# Antibody Fv swaps against a bacterial MmcQ/YjbR family DNA-binding protein

Target sequence: MGYPWLDEYCTAKRGAVRDYKVEWDAVRYLLCDKMFAMRGTEKTGRAIITLKLLPEEGEFLRRQYADIIPGYYMNKQHWNSVYLDGAVPEDVLRGMVDKSYELLLASLTKQQRAQVTGE

Starting Fv, numbered sequentially along each chain: VH: EVQLLESGGGVVQPGGSLRLSCAASGFTVSSYVMNWVRQAPGRGLEWVSAISSGSGNTYYADSVKGRFTISRDNSKNTLYLQMNSLRAEDTAVYYCAKKGRGIGSENSGSAFDYWGQGTLVTVSS VL: DIVMTQSPLSLPVTPGEPASISCRSSQSLKEEDVDDALDWYLQKPGQSPQLLIYLASHRYSGVPDRFSGSGSGTDFTLKISRVEAEDVGVYYCMQSLKLPFTFGQGTRLEIK

The two are predicted to dock like this:
Amino acid sequence: MGYPWLDEYCTAKRGAVRDYKVEWDAVRYLLCDKMFAMRGTEKTGRAIITLKLLPEEGEFLRRQYADIIPGYYMNKQHWNSVYLDGAVPEDVLRGMVDKSYELLLASLTKQQRAQVTGE
Amino acid sequence: EVQLLESGGGVVQPGGSLRLSCAASGFTVSSYVMNWVRQAPGRGLEWVSAISSGSGNTYYADSVKGRFTISRDNSKNTLYLQMNSLRAEDTAVYYCAKKGRGIGSENSGSAFDYWGQGTLVTVSS
Amino acid sequence: DIVMTQSPLSLPVTPGEPASISCRSSQSLKEEDVDDALDWYLQKPGQSPQLLIYLASHRYSGVPDRFSGSGSGTDFTLKISRVEAEDVGVYYCMQSLKLPFTFGQGTRLEIK
Repeated sequence: MGYPWLDEYCTAKRGAVRDYKVEWDAVRYLLCDKMFAMRGTEKTGRAIITLKLLPEEGEFLRRQYADIIPGYYMNKQHWNSVYLDGAVPEDVLRGMVDKSYELLLASLTKQQRAQVTGE
Repeated sequence: EVQLLESGGGVVQPGGSLRLSCAASGFTVSSYVMNWVRQAPGRGLEWVSAISSGSGNTYYADSVKGRFTISRDNSKNTLYLQMNSLRAEDTAVYYCAKKGRGIGSENSGSAFDYWGQGTLVTVSS
Repeated sequence: DIVMTQSPLSLPVTPGEPASISCRSSQSLKEEDVDDALDWYLQKPGQSPQLLIYLASHRYSGVPDRFSGSGSGTDFTLKISRVEAEDVGVYYCMQSLKLPFTFGQGTRLEIK
């Protein structure tokens, strides 16, 4: 894996819970029981992380980086997969993780956000 | 070519033990979620046990917990099912099955893409 | 446990005619934005099961395109547009959303 910081970075997000879902053979990063990132292996054995972006942001990044692809088997408008053996710059991937987390945080109820942020 | 070959079935009395083996070729067993699924004669399919990729976490159906143990030997590329305290209701053909991987945004591994031919376990007095 | 219910349990079909098999789950098979975790298998006489459809509607490699899957949530359907003699066997749906993985009772398809 070319991003050894990635697991810790996702897990360190405030309120994040890391869990392994054997049914998907994937590590999930959850906030209030909702997923903002999922790390697994695609059919050919390459490692990927799947992240939520606004549709326009995802489309822009996929045009810039061949190693960012639309999410299969998920809502393709919002979900994007990044090859972890590829060439996406670290700062771009960090930014994608941040955006995915912030989209989820913004979608929470006022009560849930207060729990995560400490009010 | 992916192949799975079960062995170790046979006739055993209630309370007895058997160890099933599933020799795999064409893929690395530890890289996939591996499963045992059984089928009683003339009946439907029942999931029995799973072992996760990598770390080898184990999972069991309630009907077999405490009696069956799934394991693997990576050096032999082989999956095992140790069956203890066997009961008549454990009589079935036992299949090993490999979970597949998807392409794209995630590998859900939701389906069993390869199955062995099965090995018959008969528990009778 | 998620209960899977198939209908019909017995399906006699005239060759060349369509066939449809229903599968219903006791709870939704959709989690997050992931496609529904419902798979279809065929067990031909004397053989082990073989995968036909995964994630409700995705045809497995090598499966003829006369097989199609549809549905979402709790109601799923497998369709065969024109049944052939080689399609004889027992069809199972399986949910793969949550352990324990569970199968429907099976639908025996026969040529009449």

All structures and binding effects described here were computed rather than measured, and remain predictions however plausible they look.

## VH E106P + VL F101Y

This candidate was predicted to bind about as well as its parent, the starting Fv. In CDR-H3, VH E106 had only grazed target Y72 and Y73, and proline stayed in marginal contact with Y72. In CDR-L3, tyrosine lay against target E23 just as VL F101 had. VH G104 gained a backbone hydrogen bond with target Y72, while VH K99 lost its packing against target E23. Neither swap was kept.

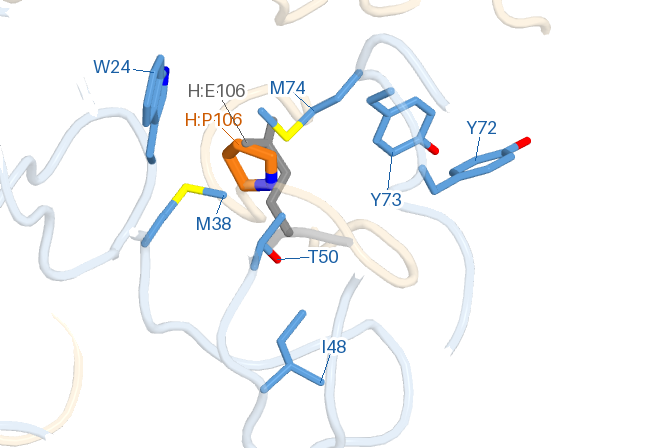
VH E106P near target Y72 and Y73, with the old side chain in gray, the new one in orange and target residues in blue. Here and below, any dashes link polar atoms that lie close in one sampled model; only those that persist from model to model count as bonds in the text.

## VH G102E + VH S108L

Together, these CDR-H3 swaps were expected to reduce affinity. VH G102 had brushed target T41 and Y73, whereas glutamate brushed K43 without forming a salt bridge. Leucine reached target M38 and Y72 from a position that had made no lasting contact, but VL E32 stopped packing against target M35. The added hydrophobic contact evidently did not offset the pair's costs.

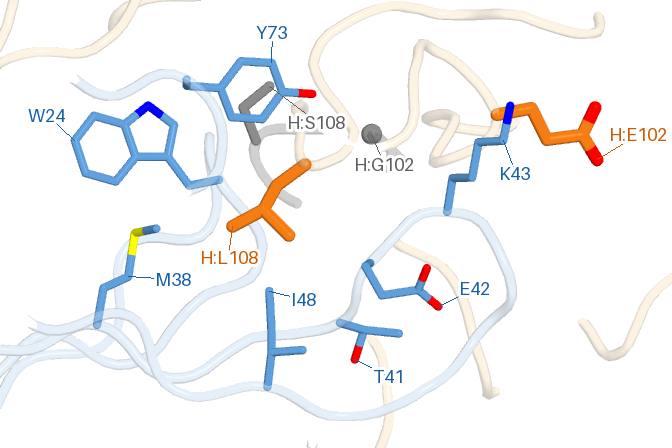
VH G102E and VH S108L with target M38, T41, K43 and Y73.

## VL V34I

The model predicted that VL V34I would stabilize the complex. This CDR-L1 position rested against target W24 and M74 before and after the swap. Isoleucine keeps valine's branched shape and adds a carbon, so it probably filled this hydrophobic patch more fully. VH N107 also came into contact with target K43. The candidate became the parent.

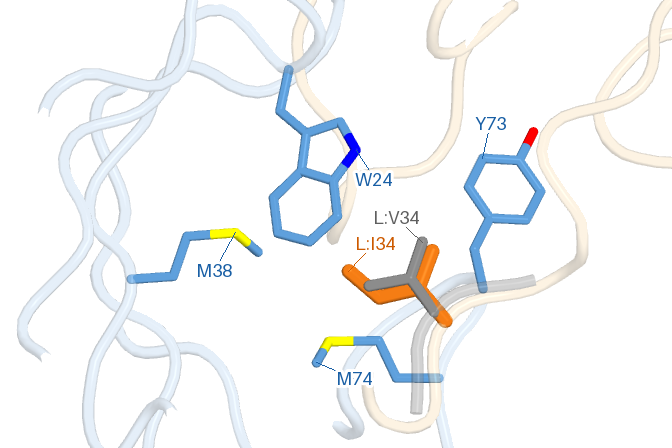
VL V34I among target W24, M38, Y73 and M74.

## VH S52M + VL I34Y

A large drop in affinity was expected for this pair. In CDR-H2, methionine leaned on target V22, whereas VH S52 had met Y20. Tyrosine retained the contacts of VL I34 with target W24 and M74 and added Y73. However, VH V33, K99 and I103 lost their packing against target V22, E23 and W24, respectively. Either larger side chain may have crowded the interface.

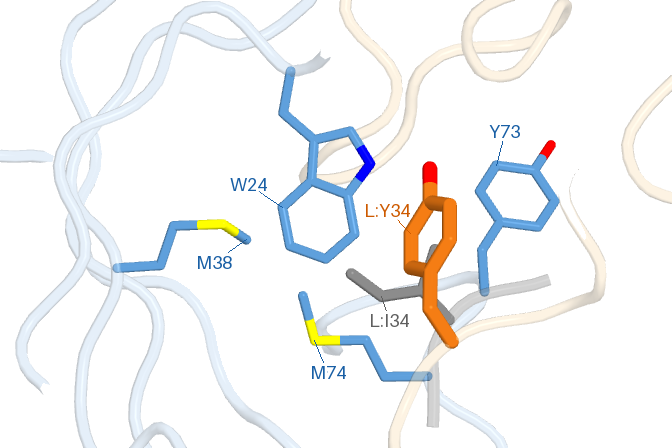
VL I34Y with target W24, M38, Y73 and M74.

## VH Y59F + VH N107R

These swaps were predicted to destabilize the complex. Phenylalanine preserved the CDR-H2 contact with target V22 and also reached Y20. In CDR-H3, VH N107 had rested against target K43, but arginine found no stable partner. A positive charge near that lysine is a plausible cause, although the arginine was not tested alone.

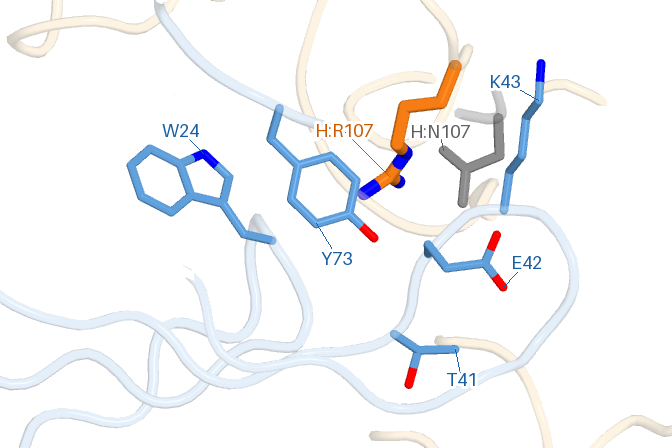
VH N107R near target T41, E42 and K43.

## VH S105G + VH E106P

Predicted affinity stayed about level with the parent's. Glycine reduced the packing of VH S105 against target E42 to glancing contacts, while proline kept the contact of VH E106 with target Y72 and added I69. VH G104 gained a backbone hydrogen bond to target S81, and VL E32 met target K34. Gains and losses may have cancelled, and the parent was retained.

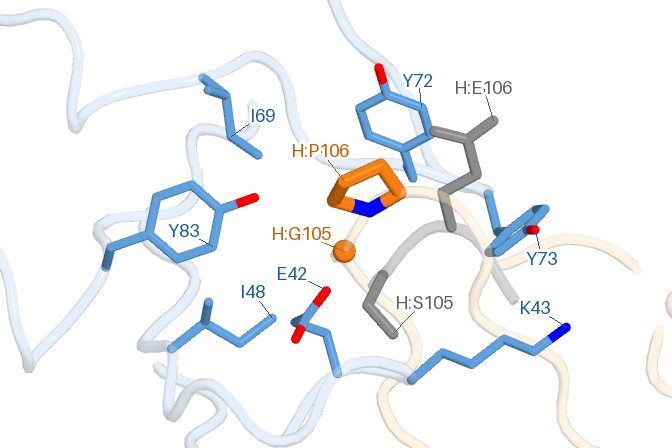
VH S105G and VH E106P with target E42, I69 and Y72.

## VH R101G + VL D33R

This candidate was predicted to destabilize the complex severely. In CDR-H3, VH R101 had lain along target T41, E42 and G45, a loop region that glycine could only skim. In CDR-L1, VL D33 had hydrogen-bonded with target N75 and W79, whereas arginine simply rested against M74. The salt bridge from VL E31 to target R28 also disappeared. Both sites lost contacts, so either swap could have been responsible.

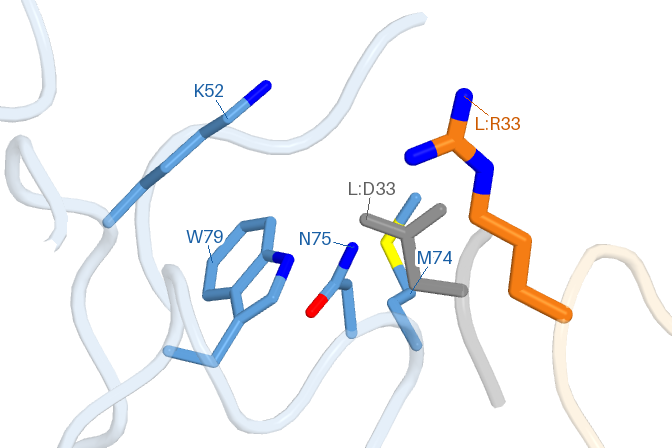
VL D33R with target M74, N75 and W79.

## VH E106P + VH G109D

This CDR-H3 pair was expected to enhance affinity. VH G109 had made no lasting contact, but aspartate formed a salt bridge with target K43. Proline maintained the contact with target Y72. New hydrogen bonds joined the VH G104 backbone to target Y72 and S81, and VH R101 to the target E42 backbone, although VH K99 lost its packing against target E23.

Earlier candidates containing VH E106P had been neutral, which points toward the aspartate, but proline may have helped by stiffening the loop. Both swaps were carried forward.

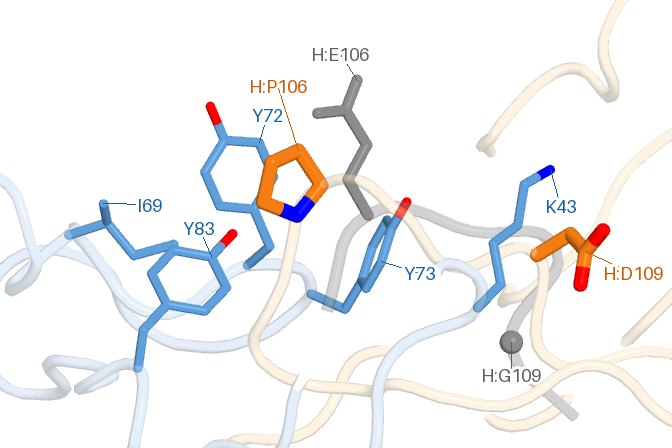
VH E106P and VH G109D with target K43, I69 and Y72.

## VH R101T + VL D33Y

Affinity was expected to fall sharply with these swaps. Threonine kept the hydrogen bonds of VH R101 to the backbone of target T41 and E42, but not its packing against E42. Tyrosine gave up the VL D33 hydrogen bond to target W79, extended to W24 and M35, and replaced VL E32 as the partner of the M35 backbone.

VL E31 lost its salt bridges to target K21 and R28. It gained a hydrogen bond to target W24, and VL E32 paired with target K34, apparently without compensating. The bulky ring may have rearranged CDR-L1, though the threonine could also have contributed.

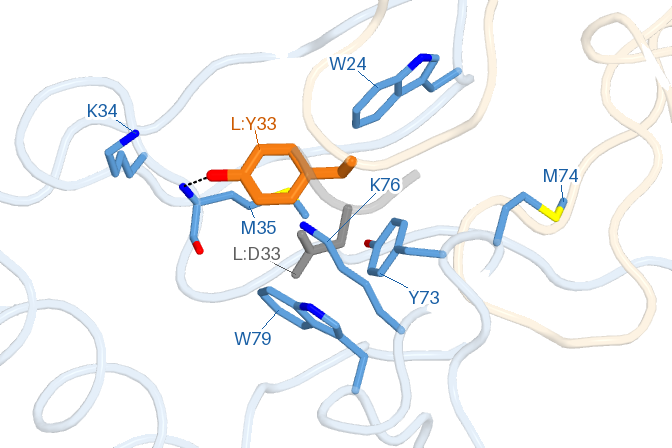
VL D33Y among target W24, K34, M35 and W79.

## VL D33A + VL Y54W

A more stable complex was predicted for this candidate. Alanine gave up aspartate's hydrogen bond to target W79 and nestled against M74 and W79, while neighboring VL I34 reached target M38. At framework position VL 54, tryptophan still lay against target Y73 but lacked tyrosine's hydrogen bond to it. The VH S108 backbone also lost its bond to that target residue.

Better nonpolar packing seems to have outweighed the lost hydrogen bonds, though neither swap could be credited alone. Both entered the parent.

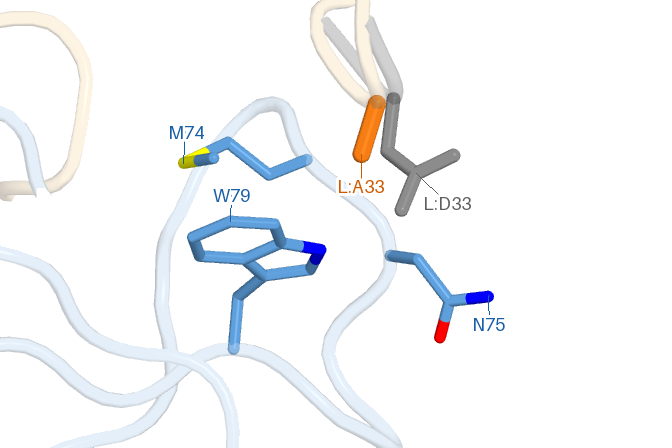
VL D33A with target M74, N75 and W79.

## VH G104R

On its own, this CDR-H3 swap was predicted to destabilize the complex greatly. Arginine kept glycine's backbone bond with target Y72 and added contacts with W24, M38 and Y72, but the bond to S81 was lost and the Fv shifted on the target. Hydrogen bonds from VH R101 and N107 to target E42 and K43 broke, and VH S105 no longer lay against E42. Glycine probably allowed a close backbone approach that left little room for a side chain.

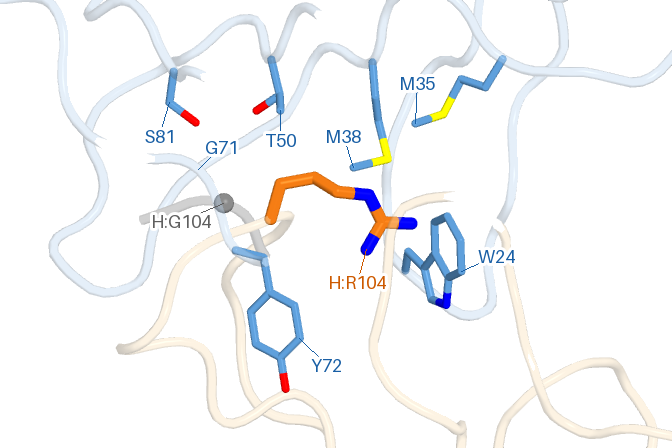
VH G104R with target W24, M38, Y72 and S81.

## VL I34W + VL K98H

The pair was expected to reduce affinity substantially. Tryptophan touched target W24, M38 and M74, as isoleucine had. In CDR-L3, histidine remained peripheral like VL K98, grazing target E23 and now K21. VL E31 lost its salt bridge to target K21. The large ring may have strained CDR-L1, but the contacts explained little of so large an effect.

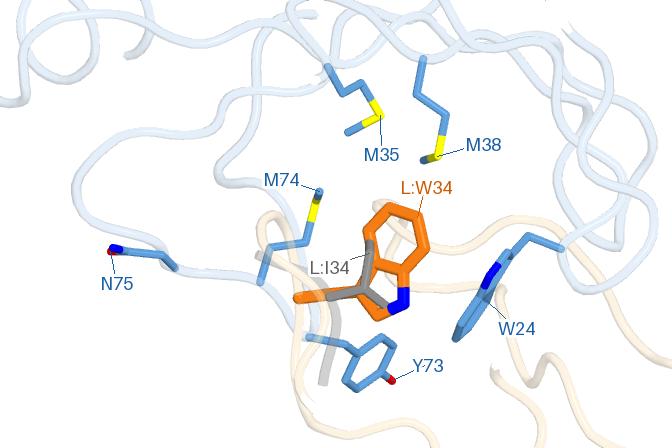
VL I34W among target W24, M38 and M74.

## VH G104V + VL L97D

Strong destabilization was predicted here. Valine met target M38 and I48 but lost glycine's backbone bonds to Y72 and S81. In CDR-L3, aspartate preserved the backbone bond from VL L97 to target K21. VH R101 lost its bond to target E42, and VH N107 changed how it bonded to target K43. VL E31 lost its salt bridge to target K21, while VL E32 gained one to target K52. As with arginine, a side chain at VH 104 appeared to disturb CDR-H3.

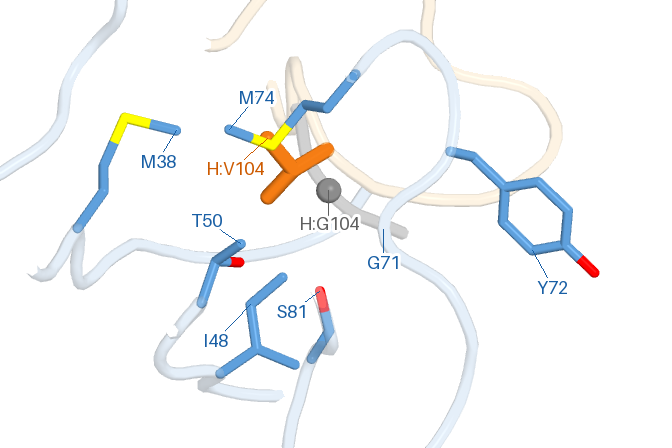
VH G104V with target M38, I48, Y72 and S81.

## VH Y59F + VH G104E

This candidate was expected to have far lower affinity than the parent. Phenylalanine again added target Y20 to the V22 contact. Glutamate lay against target I48 and T50, forfeiting glycine's backbone bonds to Y72 and S81. VH R101, S105 and N107 lost the same contacts with target E42 and K43 as they had with VH G104R, which made the glutamate the likelier cause.

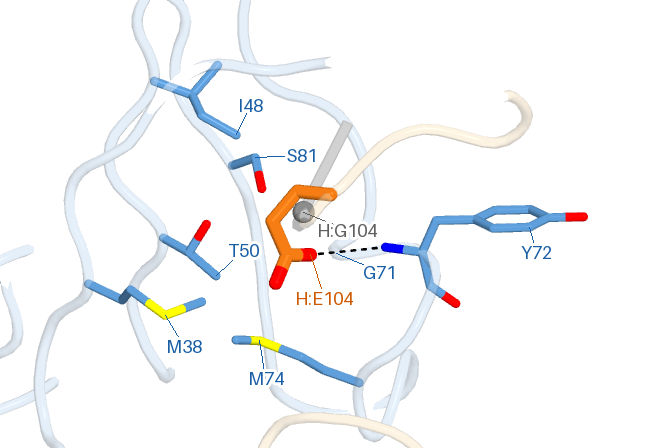
VH G104E with target I48, T50, Y72 and S81.

## VL F101Y

Tested alone, this swap left predicted stability essentially unchanged. Either ring lay against target E23, and the hydroxyl added no hydrogen bond. Changes elsewhere seemed to balance: VH D113 gained a salt bridge to target K43, for example, while VL E31 lost one to target R28. The parent kept phenylalanine.

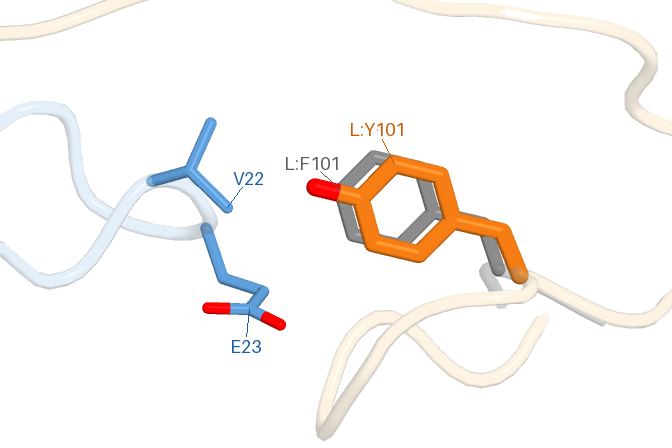
VL F101Y beside target V22 and E23.

## VL A33S

No appreciable change in affinity was expected from VL A33S. Alanine had sat against target M74 and W79, while serine made only light contacts with these and with Y73 and N75. The position apparently tolerated either small residue, and alanine was retained.

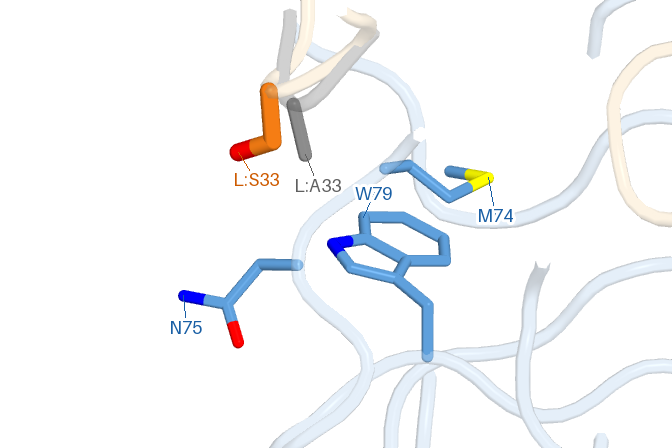
VL A33S with target M74, N75 and W79.

## VH G102I + VL I34M

The complex was predicted to be less stable with these swaps. The backbone hydrogen bond at VH 102 moved from target T41 to W24. VH R101 lost its bond to the target E42 backbone and formed a salt bridge with target D25, while VH I103 left target W24 and met G40. Methionine kept the contacts of VL I34 with target W24, M38 and M74. The rearranged CDR-H3 may have caused the loss, although the more flexible methionine could not be ruled out.

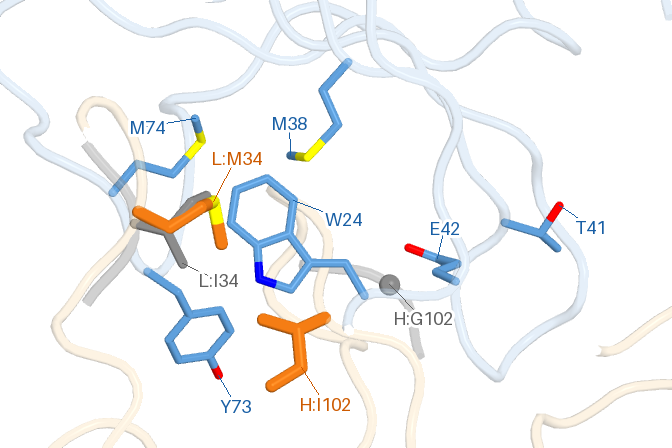
VH G102I and VL I34M with target W24, M38, T41 and M74.

## The Fv with VH E106P + VH G109D + VL D33A + VL V34I + VL Y54W

This was the best design overall. It had a confidently modelled interface and was expected to enhance affinity greatly over the starting Fv.

Final sequence: VH: EVQLLESGGGVVQPGGSLRLSCAASGFTVSSYVMNWVRQAPGRGLEWVSAISSGSGNTYYADSVKGRFTISRDNSKNTLYLQMNSLRAEDTAVYYCAKKGRGIGSPNSDSAFDYWGQGTLVTVSS VL: DIVMTQSPLSLPVTPGEPASISCRSSQSLKEEAIDDALDWYLQKPGQSPQLLIWLASHRYSGVPDRFSGSGSGTDFTLKISRVEAEDVGVYYCMQSLKLPFTFGQGTRLEIK

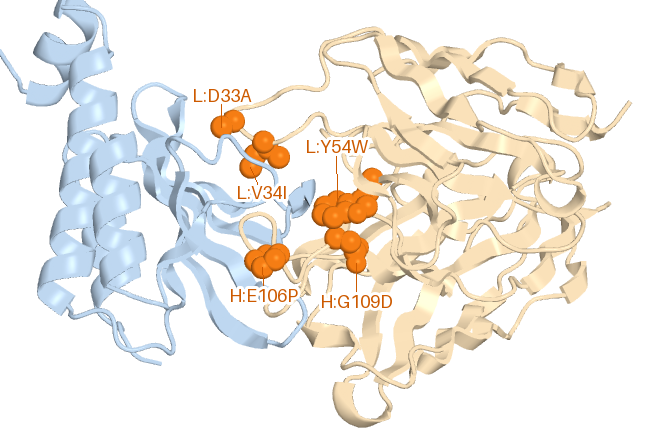
The whole final complex, with the target in pale blue, the Fv in pale orange and side chains that differ from the start as orange spheres.

## What the predictions favored against this target

The predictions favored compact hydrophobic side chains against target W24, M38, M74 and W79. Isoleucine suited VL 34, with VH I103 on the same patch, while VL 33 accepted alanine or serine. Target Y73 was covered by VL W54, L55 and H58.

In CDR-H3, the clearest preference was for glycine at VH 104, its backbone bonded to target Y72 and S81. The best design also held target T41, E42 and K43 through VH R101, G102 and N107, placed VH P106 against target I69 and Y72, and paired the acidic VH D109 with target K43.

VL E31 supplied a negative charge for target K21 and R28. VH V33, VH Y59 and VL L99 covered target V22, and either phenylalanine or tyrosine served at VL 101 against target E23.

The predictions argued most directly against a side chain at VH 104. Large residues at VL 33, aromatic rings at VL 34 and replacements of VH R101 or G102 also fared poorly, though always alongside another swap. New contacts tended not to help when they came at the expense of CDR-H3 backbone bonds or the salt bridges of VL E31.